# Between an acidic helix and a strand: an antibody Fv against a Chloroflexota cyclase

One glutamate on a helix of this target draws three residues of the starting antibody at once: two basic side chains and a methionine. The target is a cyclase from Chloroflexota, possibly a single domain of it, and the binder is an Fv, a heavy-chain and light-chain variable pair.

Target sequence: MDMYVIARLKSSYENWEDFFNSDPLSRSNFCDAEKTKTGKIGERSAFIALFDVDERKLSEHLSNNIFEEAYEPYVEAHEIYGLNPTFRLN

Starting Fv, heavy chain then light chain: VH: QVQLVESGGGVVQPGRSLRLSCAASGFTFSEKNMHWVRQAPGKGLEWVAVMWRGGDEKDYVDSVKGRFTISRDNSKNTLYLQMNRLRAEDTAVYYCARDGMPIILRPDGSEENALLVWGQGTTVTVSS VL: DIQMTQSPSSLSASVGDRVTITCRASQGIYSSLGWYQQKPGKAPKRLIYAADFLDSGVPSRFSGSGSGTEFTLTISSVQPEDFVTYYCLQLYSYPLTFGGGTKVEIK

This is the structural model for those sequences.
């Protein structure tokens, strides 16, 4: 499953991006890390595109104390969007 | 290790007051939303109150508004519930609970990762 | 306030049975629903958040589904340790409200 995340940040995008790119928890455990894309959408907002997500492994990751402790200095909240076909241009 | 430990429960007469404490350890207490949840003997769970992180914002179930006050002391890593004018129907086990990292599923905008970590509970009995 | 109607209030099952528990919300709550397990004399433990996200360490026999007003918790093959009580919780708006609970009993 593909999805995207908007991270609401506690500090600058660049500070978050440096941390995110260090990949301390190995995103390949729950998605195709080589396809992951990030982008700045504001001084306190990051866009993350995740591809080939294993939903079970992602849900376990997001509820794990290790993930929480690692990202707490950088992220206020994660907003998760599934790439759901409900978005239509027809 | 993340841990929540409640204390301050006991047997009290109706109309009296009691203060519950919840000692937190193993996480950055000031960064977490905290709740009280209660369960009357042989009954289901009832959410009682929330204290949002970083501020003084709080909310309560209607049955306790004006009688109960949730508060926190970040320097002591402790959540409190001041319970005044206690009634028989307040008899319950009181649990302290902590949210996980904020996760919001869009488009709804709601907080999804609530009530992740629970304490063991402390018992309050209100009887004459 | 949002009312959560949980059914059944109790059920009997044999080890290995498929068990389904339902919660209905009095208004749409999107996917803002959690499922909790409670063993006698213990604090609740969250199993599922956001309707279908399994918590870390929860066995894969547990699954959640639904959105809007109708939600289900399914145990694909109930095990001896699963004969306990389950609650749903809506998190869409305050006050947060639990369902009435479902006690799963051994047949």
């Amino acid at each position: 499953m593909d999805m995207y995340v908007i991270a609401r940040l506690k500090s600058s995008y660049e500070n978050w991006e440096d941390f995110f790119n260090s990949d301390p928890l190995s995103r390949s455990n729950f998605c195709d890390a080589e396809k992951t894309k990030t982008g700045k959408i504001g001084e306190r907002s990051a866009f993350i595109a995740l591809f080939d997500v294993d939903e079970r492994k992602l849900s376990e990751h997001l509820s794990n104390n290790i993930f929480e402790e690692a990202y707490e200095p950088y992220v206020e909240a994660h907003e998760i969007y599934g790439l759901n076909p409900t978005f239509r241009l027809n | 290790q993340v841990q929540l430990v409640e204390s301050g429960g006991g047997v009290v007469q109706p109309g009296r007051s009691l203060r519950l404490s919840c000692a937190a350890s193993g996480f950055t207490f000031s960064e977490k939303n905290m709740h009280w949840v209660r369960q009357a003997p042989g009954k289901g769970l009832e959410w009682v109150a929330v204290m949002w992180r970083g501020g003084d914002e709080k909310d309560y179930v209607d049955s306790v508004k004006g009688r109960f006050t949730i508060s926190r002391d970040n320097s002591k890593n402790t959540l409190y519930l001041q319970m005044n004018r206690l009634r028989a129907e307040d008899t319950a086990v009181y649990y302290c609970a902590r949210d996980g990292m904020p996760i919001i599923l869009r488009p709804d905008g709601s907080e999804e990762n609530a009530l992740l970590v629970w304490g063991q509970g402390t018992t309050v009995t209100v009887s004459s | 306030d949002i009312q959560m109607t949980q059914s059944p209030s109790s059920l009997s099952a044999s080890v290995g049975d498929r068990v389904t528990i339902t919660c209905r919300a009095s208004q749409g709550i999107y996917s803002s629903l959690g499922w909790y397990q409670q063993k006698p004399g213990k604090a609740p433990k969250r199993l599922i958040y956001a309707a279908d996200f399994l918590d870390s360490g929860v066995p894969s026999r547990f699954s959640g589904s639904g959105s809007g007003t109708e939600f289900t918790l399914t145990i694909s093959s109930v095990q001896p340790e699963d004969f306990v009580t389950y609650y749903c919780l809506q998190l869409y708006s305050y006050p947060l409200t639990f369902g009435g609970g479902t006690k799963v009993e051994i047949k």

## The site and the starting antibody

That glutamate is E68 of the target. Heavy-chain K32 and R98 form salt bridges with it, and M101 rests against it. More acids lie nearby: E69 and E72 on the helices, E76 and E79 on a strand. Heavy-chain CDR-H3 runs along that strand, pairing backbone to backbone with H78 and I80, while light-chain CDR-L2 covers R56, S59, E60 and S63. Residues are counted straight along each chain, not by an antibody scheme.

Everything here is computed, not measured: the poses are models, and each predicted change in binding comes from how a structure prediction model scores the interface. Each variant is compared with the template, the best design so far.

## CDR-H3 between strand and helix

The first variant joins heavy-chain I103T + L116F, both in CDR-H3. In the template, I103 sits against L62 and I80 of the target, while L116 only grazes S63. The variant is far inferior by the score, and the template stays. Neither new side chain has a placement the model trusts. Threonine is less greasy than isoleucine, which may suit L62 and I80 poorly.

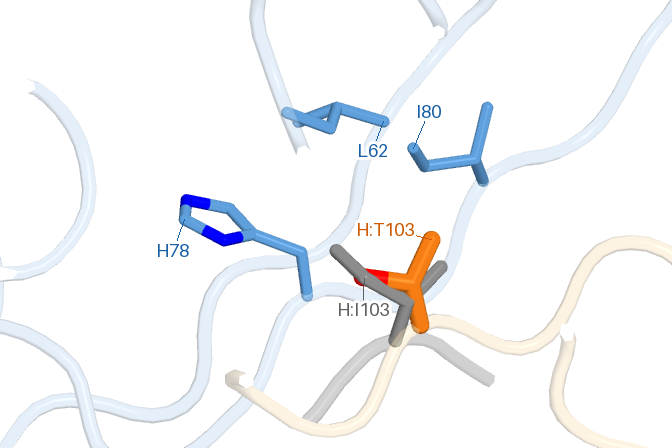
Heavy-chain I103T near target L62, H78 and I80, with the old side chain in gray, the new one in orange and the target's residues in blue. Dashes in these pictures mark polar contacts in a single prediction; only those that persist from model to model count as bonds in the text.

Next comes heavy-chain L116K + light-chain L54I. L116 is again the residue grazing S63; L54, in CDR-L2, lies against R56 and bonds through its backbone to S59. This variant is expected to be a stronger binder and becomes the template. K116 now hydrogen-bonds to N65 and the backbone of S63 and forms a salt bridge with E68, while I54 keeps its contacts and adds E60. K32 gives up its own hold on E68. A positive charge beside an acid is the likely benefit, though the two mutations are not separated.

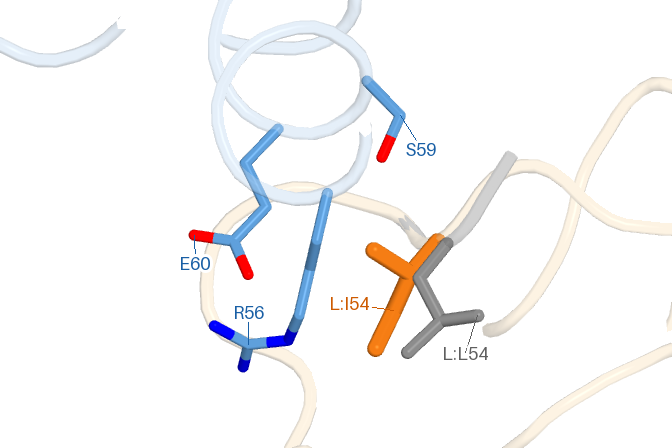
Light-chain L54I near target R56, S59 and E60.

Heavy-chain G100S + L105N changes two more CDR-H3 positions. G100 scarcely meets E68, and L105 lies against I80. The variant is expected to be a much weaker binder, so both mutations are dropped. The model cannot place either residue with confidence. Polar asparagine is probably a poor partner for I80.

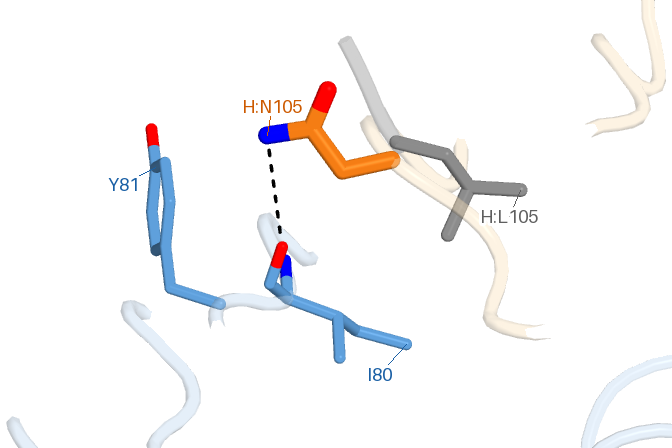
Heavy-chain L105N near target I80 and Y81.

Heavy-chain R53E + K116R tests two basic positions. R53, in CDR-H2, forms a salt bridge with E76, and K116 holds S63, N65 and E68. By the score the variant is inferior, and the template is kept. R116 retains both hydrogen bonds and the salt bridge, losing only its packing against E68, whereas E53 has no lasting contact. Placing a negative charge near E76 is the likelier fault.

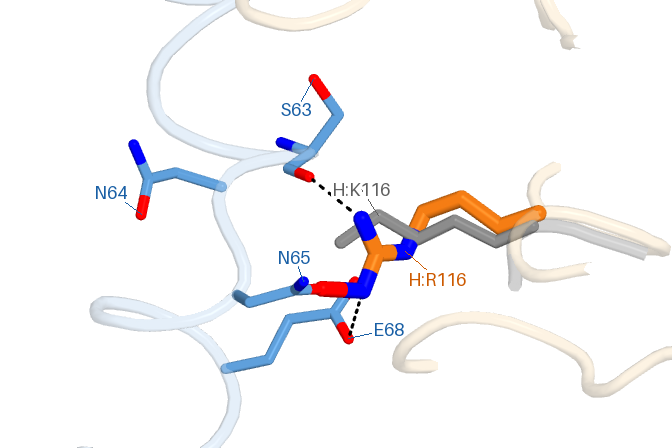
Heavy-chain K116R near target S63, N64, N65 and E68.

In heavy-chain R98G + I103L, R98 is the partner of E68 and I103 rests on L62. This variant, too, is far inferior by the score and is set aside. No trustworthy pose emerges for either residue. Glycine has no charge to offer E68, which may matter; leucine is as greasy as isoleucine, so greasiness alone does not explain position 103.

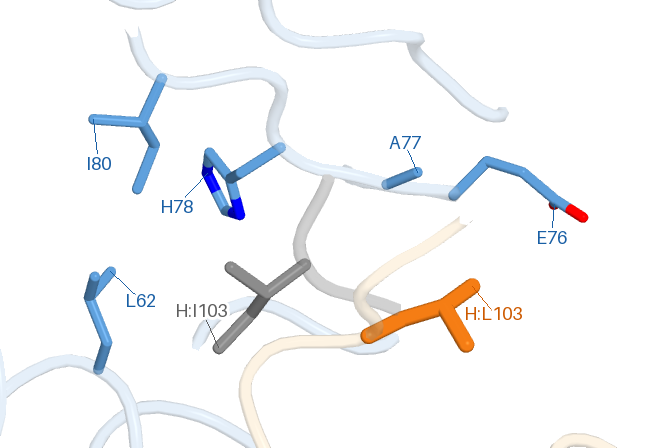
Heavy-chain I103L, laid onto the earlier design's pose, near target L62, E76, A77, H78 and I80.

## The acidic helix and the arms of CDR-H3

Heavy-chain V117R + light-chain D52S touches quieter ground. V117 brushes N65 from CDR-H3, and D52 in CDR-L2 makes no lasting contact. The variant is superior by the score, and both mutations enter the template. Yet neither new residue settles onto the target. The one gain is elsewhere, a hydrogen bond from the backbone of heavy-chain T28 to E69, so the contacts explain little of the improvement.

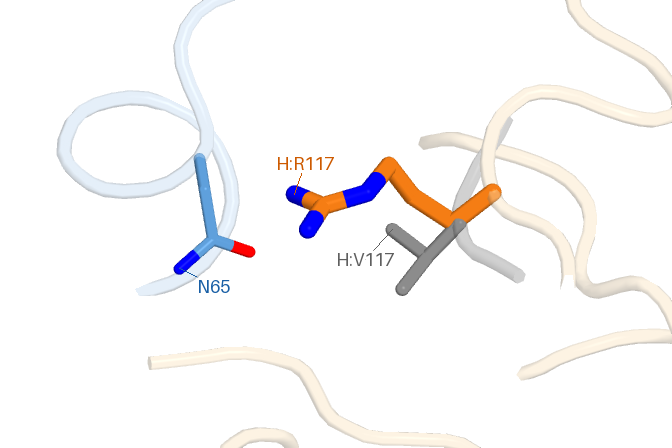
Heavy-chain V117R near target N65.

Heavy-chain G26H + M101H puts a histidine in CDR-H1 and another in CDR-H3. G26 barely reaches N65 and E69; M101 lies against E68, Y71 and V75, and its backbone bonds to E68. The result is expected to be a far weaker binder, and the template stands. Neither histidine is confidently placed. Histidine is more polar than methionine, a possible drawback beside Y71 and V75.

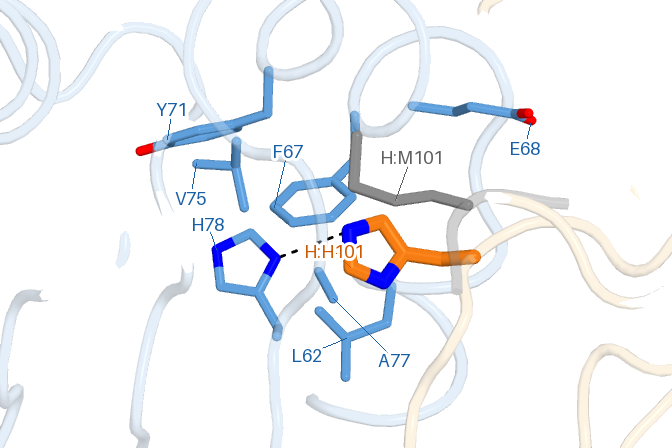
Heavy-chain M101H near target L62, F67, E68, Y71, V75, A77 and H78.

Heavy-chain P102M + R106Y works along the strand. P102 covers A77 and pairs through its backbone with H78. R106 lies over E79 and Y81, forms a salt bridge with E79 and pairs with the backbone of I80. Predicted binding falls heavily, and neither mutation is kept. The modelled positions of both residues are unreliable. Tyrosine lacks the positive charge that answers E79, which probably hurts.

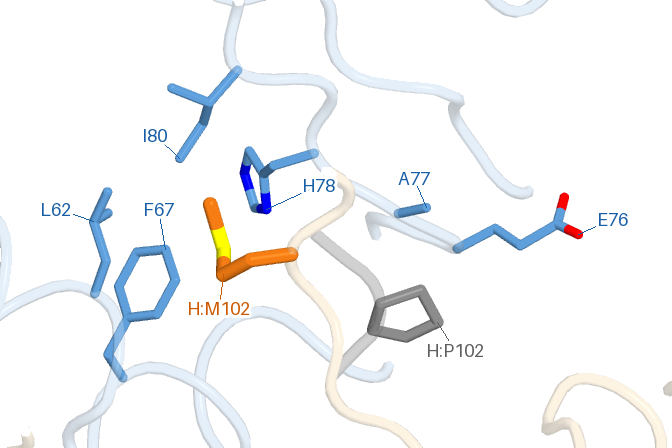
Heavy-chain P102M near target L62, F67, E76, A77, H78 and I80.

Three mutations meet in heavy-chain M101W + R106E and light-chain I54L. M101 and R106 hold the contacts just described; I54 covers R56 and E60 and has backbone bonds to S59 and E60. By a wide margin the score finds this variant inferior, leaving the template unchanged. None of the three has a dependable pose. Glutamate at 106 would bring like charge to E79, a plausible part of the loss.

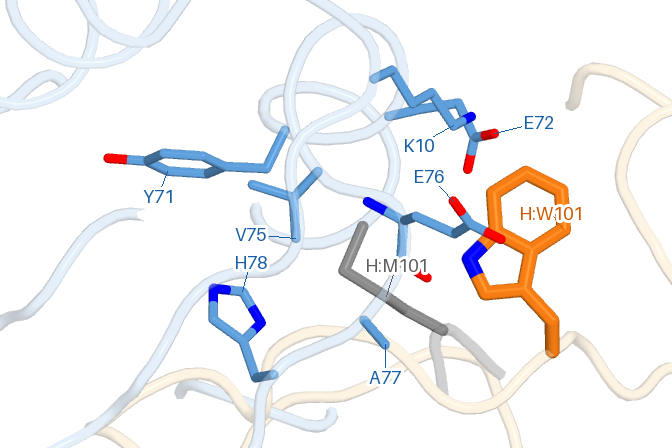
Heavy-chain M101W, laid onto the earlier design's pose, near target K10, Y71, E72, V75, E76, A77 and H78.

## The strand and the light-chain tyrosine

Heavy-chain I104W + K116F pairs two large aromatics. I104 bonds backbone to backbone with H78 and I80 and rests on E79; K116 holds S63 and E68. The variant is expected to be a much weaker binder and is discarded. W104 keeps the strand pairing and spreads onto R8 and A77, but F116 only leans on S63. Losing the charge that pairs with E68 is a likely cost.

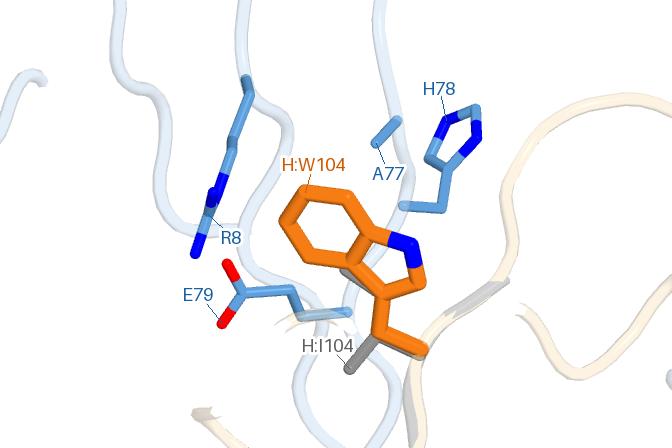
Heavy-chain I104W near target R8, A77, H78 and E79.

Another triple is heavy-chain G26V + P102K and light-chain Y49E. G26 is marginal, P102 holds A77 and H78, and Y49, a framework residue, lies against S63 and hydrogen-bonds to the backbone of S59. The variant proves far inferior by the score, and the template holds. K102 preserves every contact of the proline, while E49 and V26 have none that last. The loss of tyrosine's contacts may contribute.

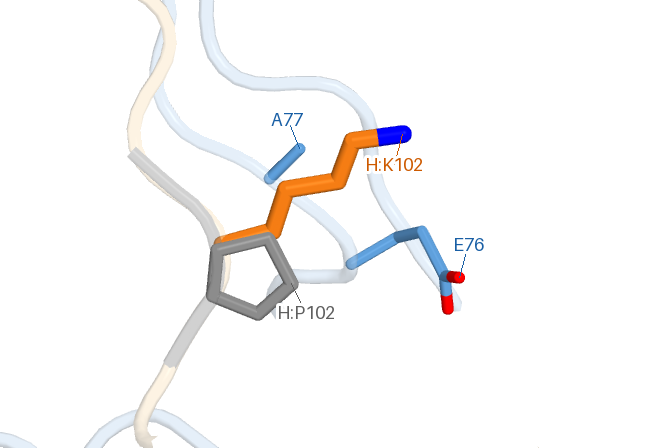
Heavy-chain P102K near target E76 and A77.

Heavy-chain R53N + light-chain Y49V removes two polar side chains. R53 forms a salt bridge with E76, though it also sits near the like charge of K10; Y49 has the roles just given. Here the expected drop in binding is large, and both mutations are rejected. N53 and V49 make no steady contact, and K32 loses its salt bridge with E69. Neither replacement can supply what it displaces, a charge for E76 or an aromatic hydroxyl for S59, which fits the loss.

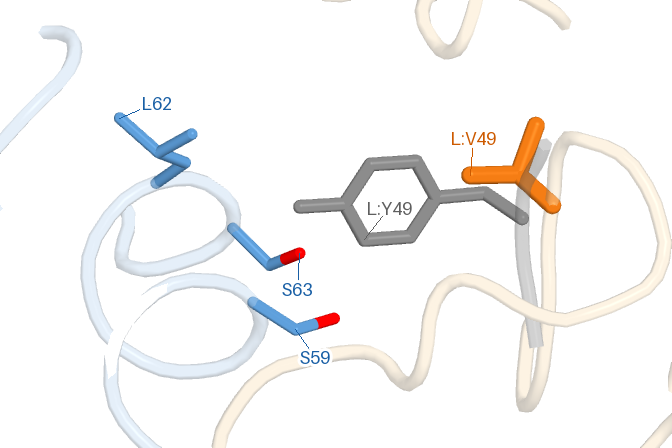
Light-chain Y49V near target S59, L62 and S63.

## The center of CDR-H3 and the S63 patch

Heavy-chain M101I + E112Q comes with light-chain Y30G. M101 still covers E68, Y71 and V75, while E112 in CDR-H3 and Y30 in CDR-L1 have no steady contact. The variant is superior by the score, and all three mutations become part of the template. I101 keeps its backbone bond to E68 and its place on Y71, without V75. R117 now hydrogen-bonds to N65, though N113 drops a bond to E68. Isoleucine probably serves because it stays greasy; the other two shares are unknown.

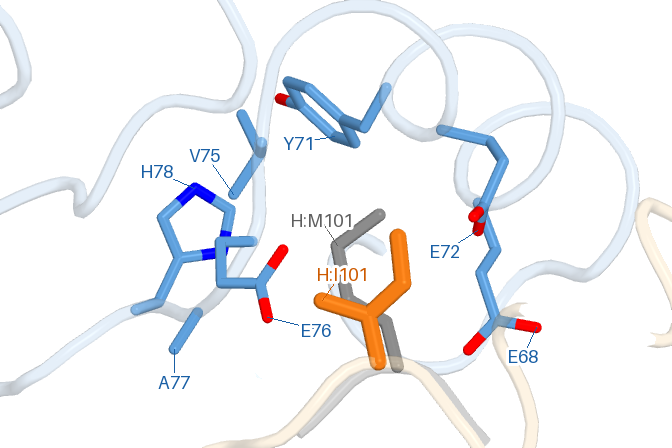
Heavy-chain M101I near target E68, Y71, E72, V75, E76, A77 and H78.

Heavy-chain K116L + light-chain I54L returns both positions to leucine. K116 binds S63, N65 and E68; I54 covers R56 and bonds through its backbone to S59. A weaker binder is expected, so the template keeps lysine and isoleucine. L116 touches only E68, and L54 retains its backbone bond but not its cover over R56. Leucine cannot form the salt bridge, a likely reason, even though K32 regains one with E68.

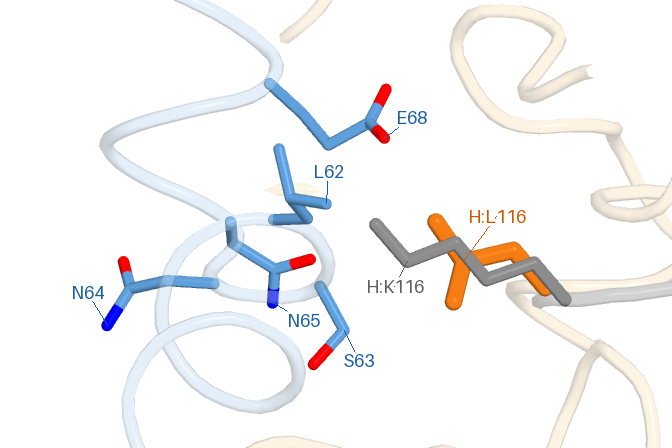
Heavy-chain K116L near target L62, S63, N64, N65 and E68.

Light-chain D55V + S56R stays within CDR-L2. D55 skims E60 and S63; S56 rests on E60 and N64, with a backbone bond to S63. The score hardly moves, and the template is retained. Both replacements reproduce the old contacts. Arginine forms no salt bridge with E60, so its added charge shows no visible return.

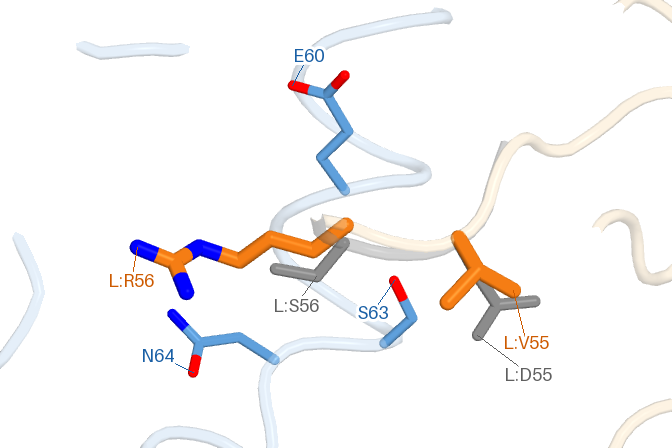
Light-chain S56R and D55V near target E60, S63 and N64.

Heavy-chain R106K + R117V alters two arginines. R106 spans E79 and Y81, while R117 bonds to N65 and lies against it. The variant is expected to be a far weaker binder, and both arginines remain. K106 keeps its packing and backbone pairing but not the salt bridge with E79; V117 merely skims N65. The lost polar contacts probably matter, in unknown proportion.

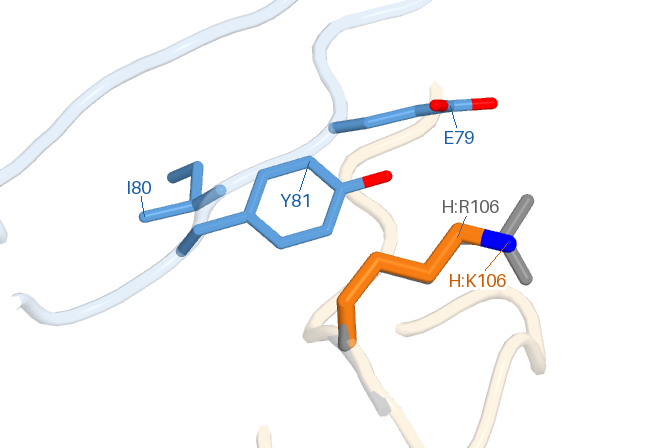
Heavy-chain R106K near target E79, I80 and Y81.

## CDR-L2 and the edge of CDR-H1

Heavy-chain F27I + R98W joins light-chain I54E. F27, in CDR-H1, just reaches E69; R98 forms salt bridges with E68 and E69; I54 covers R56. By the score this variant is far inferior, and nothing is carried forward. E54 does gain a salt bridge with R56, but I27 and W98 lose touch with the target. Tryptophan's lack of charge beside two acids is a likely weakness.

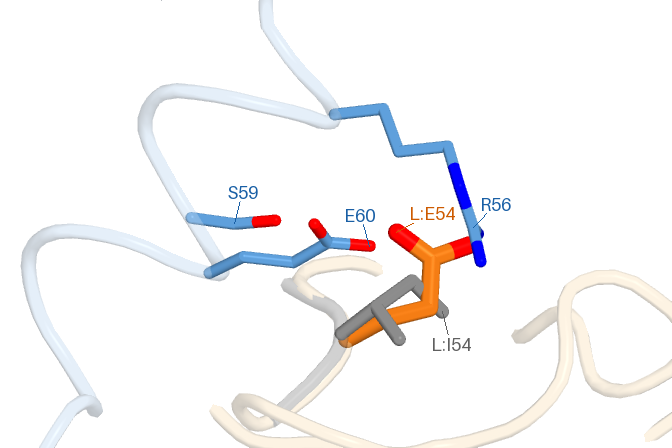
Light-chain I54E near target R56, S59 and E60.

Heavy-chain G26L accompanies light-chain I54M + S56T. G26 barely meets E69, I54 lies on R56, and S56 touches E60 and N64 while its backbone bonds to S63. The variant is expected to be a stronger binder, and its three mutations join the template. M54 keeps its contacts and adds backbone pairing with E60; T56 holds what serine held, and L26 still barely meets E69. Methionine's greasy side chain remains compatible with this spot, but the gain cannot be assigned to any one mutation.

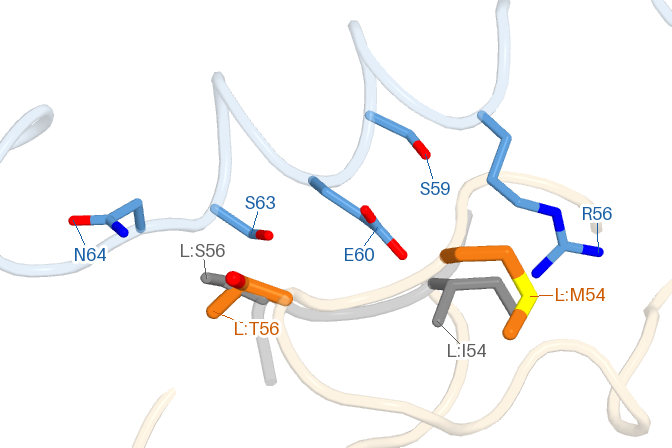
Light-chain I54M and S56T near target R56, S59, E60, S63 and N64.

## The complete design

This template is the overall best, and it is predicted to bind far more strongly than the starting Fv.

Final Fv, heavy chain then light chain: VH: QVQLVESGGGVVQPGRSLRLSCAASLFTFSEKNMHWVRQAPGKGLEWVAVMWRGGDEKDYVDSVKGRFTISRDNSKNTLYLQMNRLRAEDTAVYYCARDGIPIILRPDGSEQNALKRWGQGTTVTVSS VL: DIQMTQSPSSLSASVGDRVTITCRASQGIGSSLGWYQQKPGKAPKRLIYAASFMDTGVPSRFSGSGSGTEFTLTISSVQPEDFVTYYCLQLYSYPLTFGGGTKVEIK

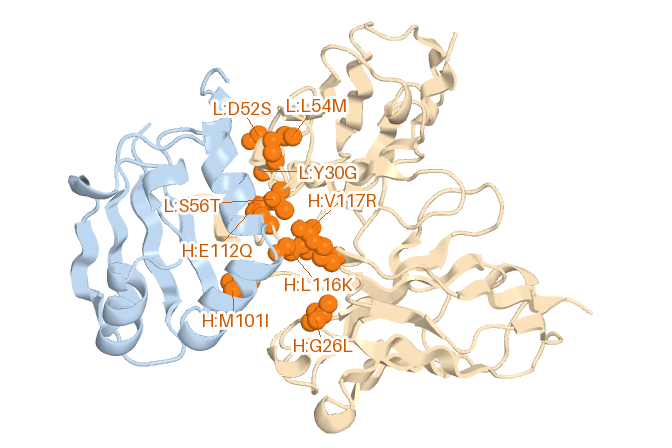
The whole final complex, with the target in pale blue, the binder in pale orange and the side chains that differ from the start as orange spheres.

## What this target wants from a binder

The predictions favor basic side chains where the target is acidic. On the heavy chain, R53 faces E76, R98 faces E68, R106 faces E79 and K116 faces E68. Every replacement tried at the three arginines accompanies a loss, including lysine at 106. At 116, lysine arrives with a gain, and arginine, leucine and phenylalanine each come with a loss. R117 also appears worth keeping, perhaps for its bonds to N65 and S63.

Between those charges, the middle of CDR-H3 should stay greasy and keep its backbone pairing with H78 and I80. Isoleucine is favored at 101, while histidine and tryptophan fare badly there. I103, L105 and I104 are best left alone, as is P102, where even a lysine that keeps the contacts belongs to a failing variant.

On the light chain, Y49 should remain an aromatic with a hydroxyl, near S59 and S63. Position 54 suits isoleucine or methionine over R56; glutamate wins a salt bridge there without rescuing its variant. Position 56 tolerates change, with threonine in the best design.

What to avoid, then, is acid facing E76 or E79, and lost charge beside E68. These lessons keep their doubt: every variant combines mutations, so no single effect is isolated, and whether any of these designs truly binds is unknown.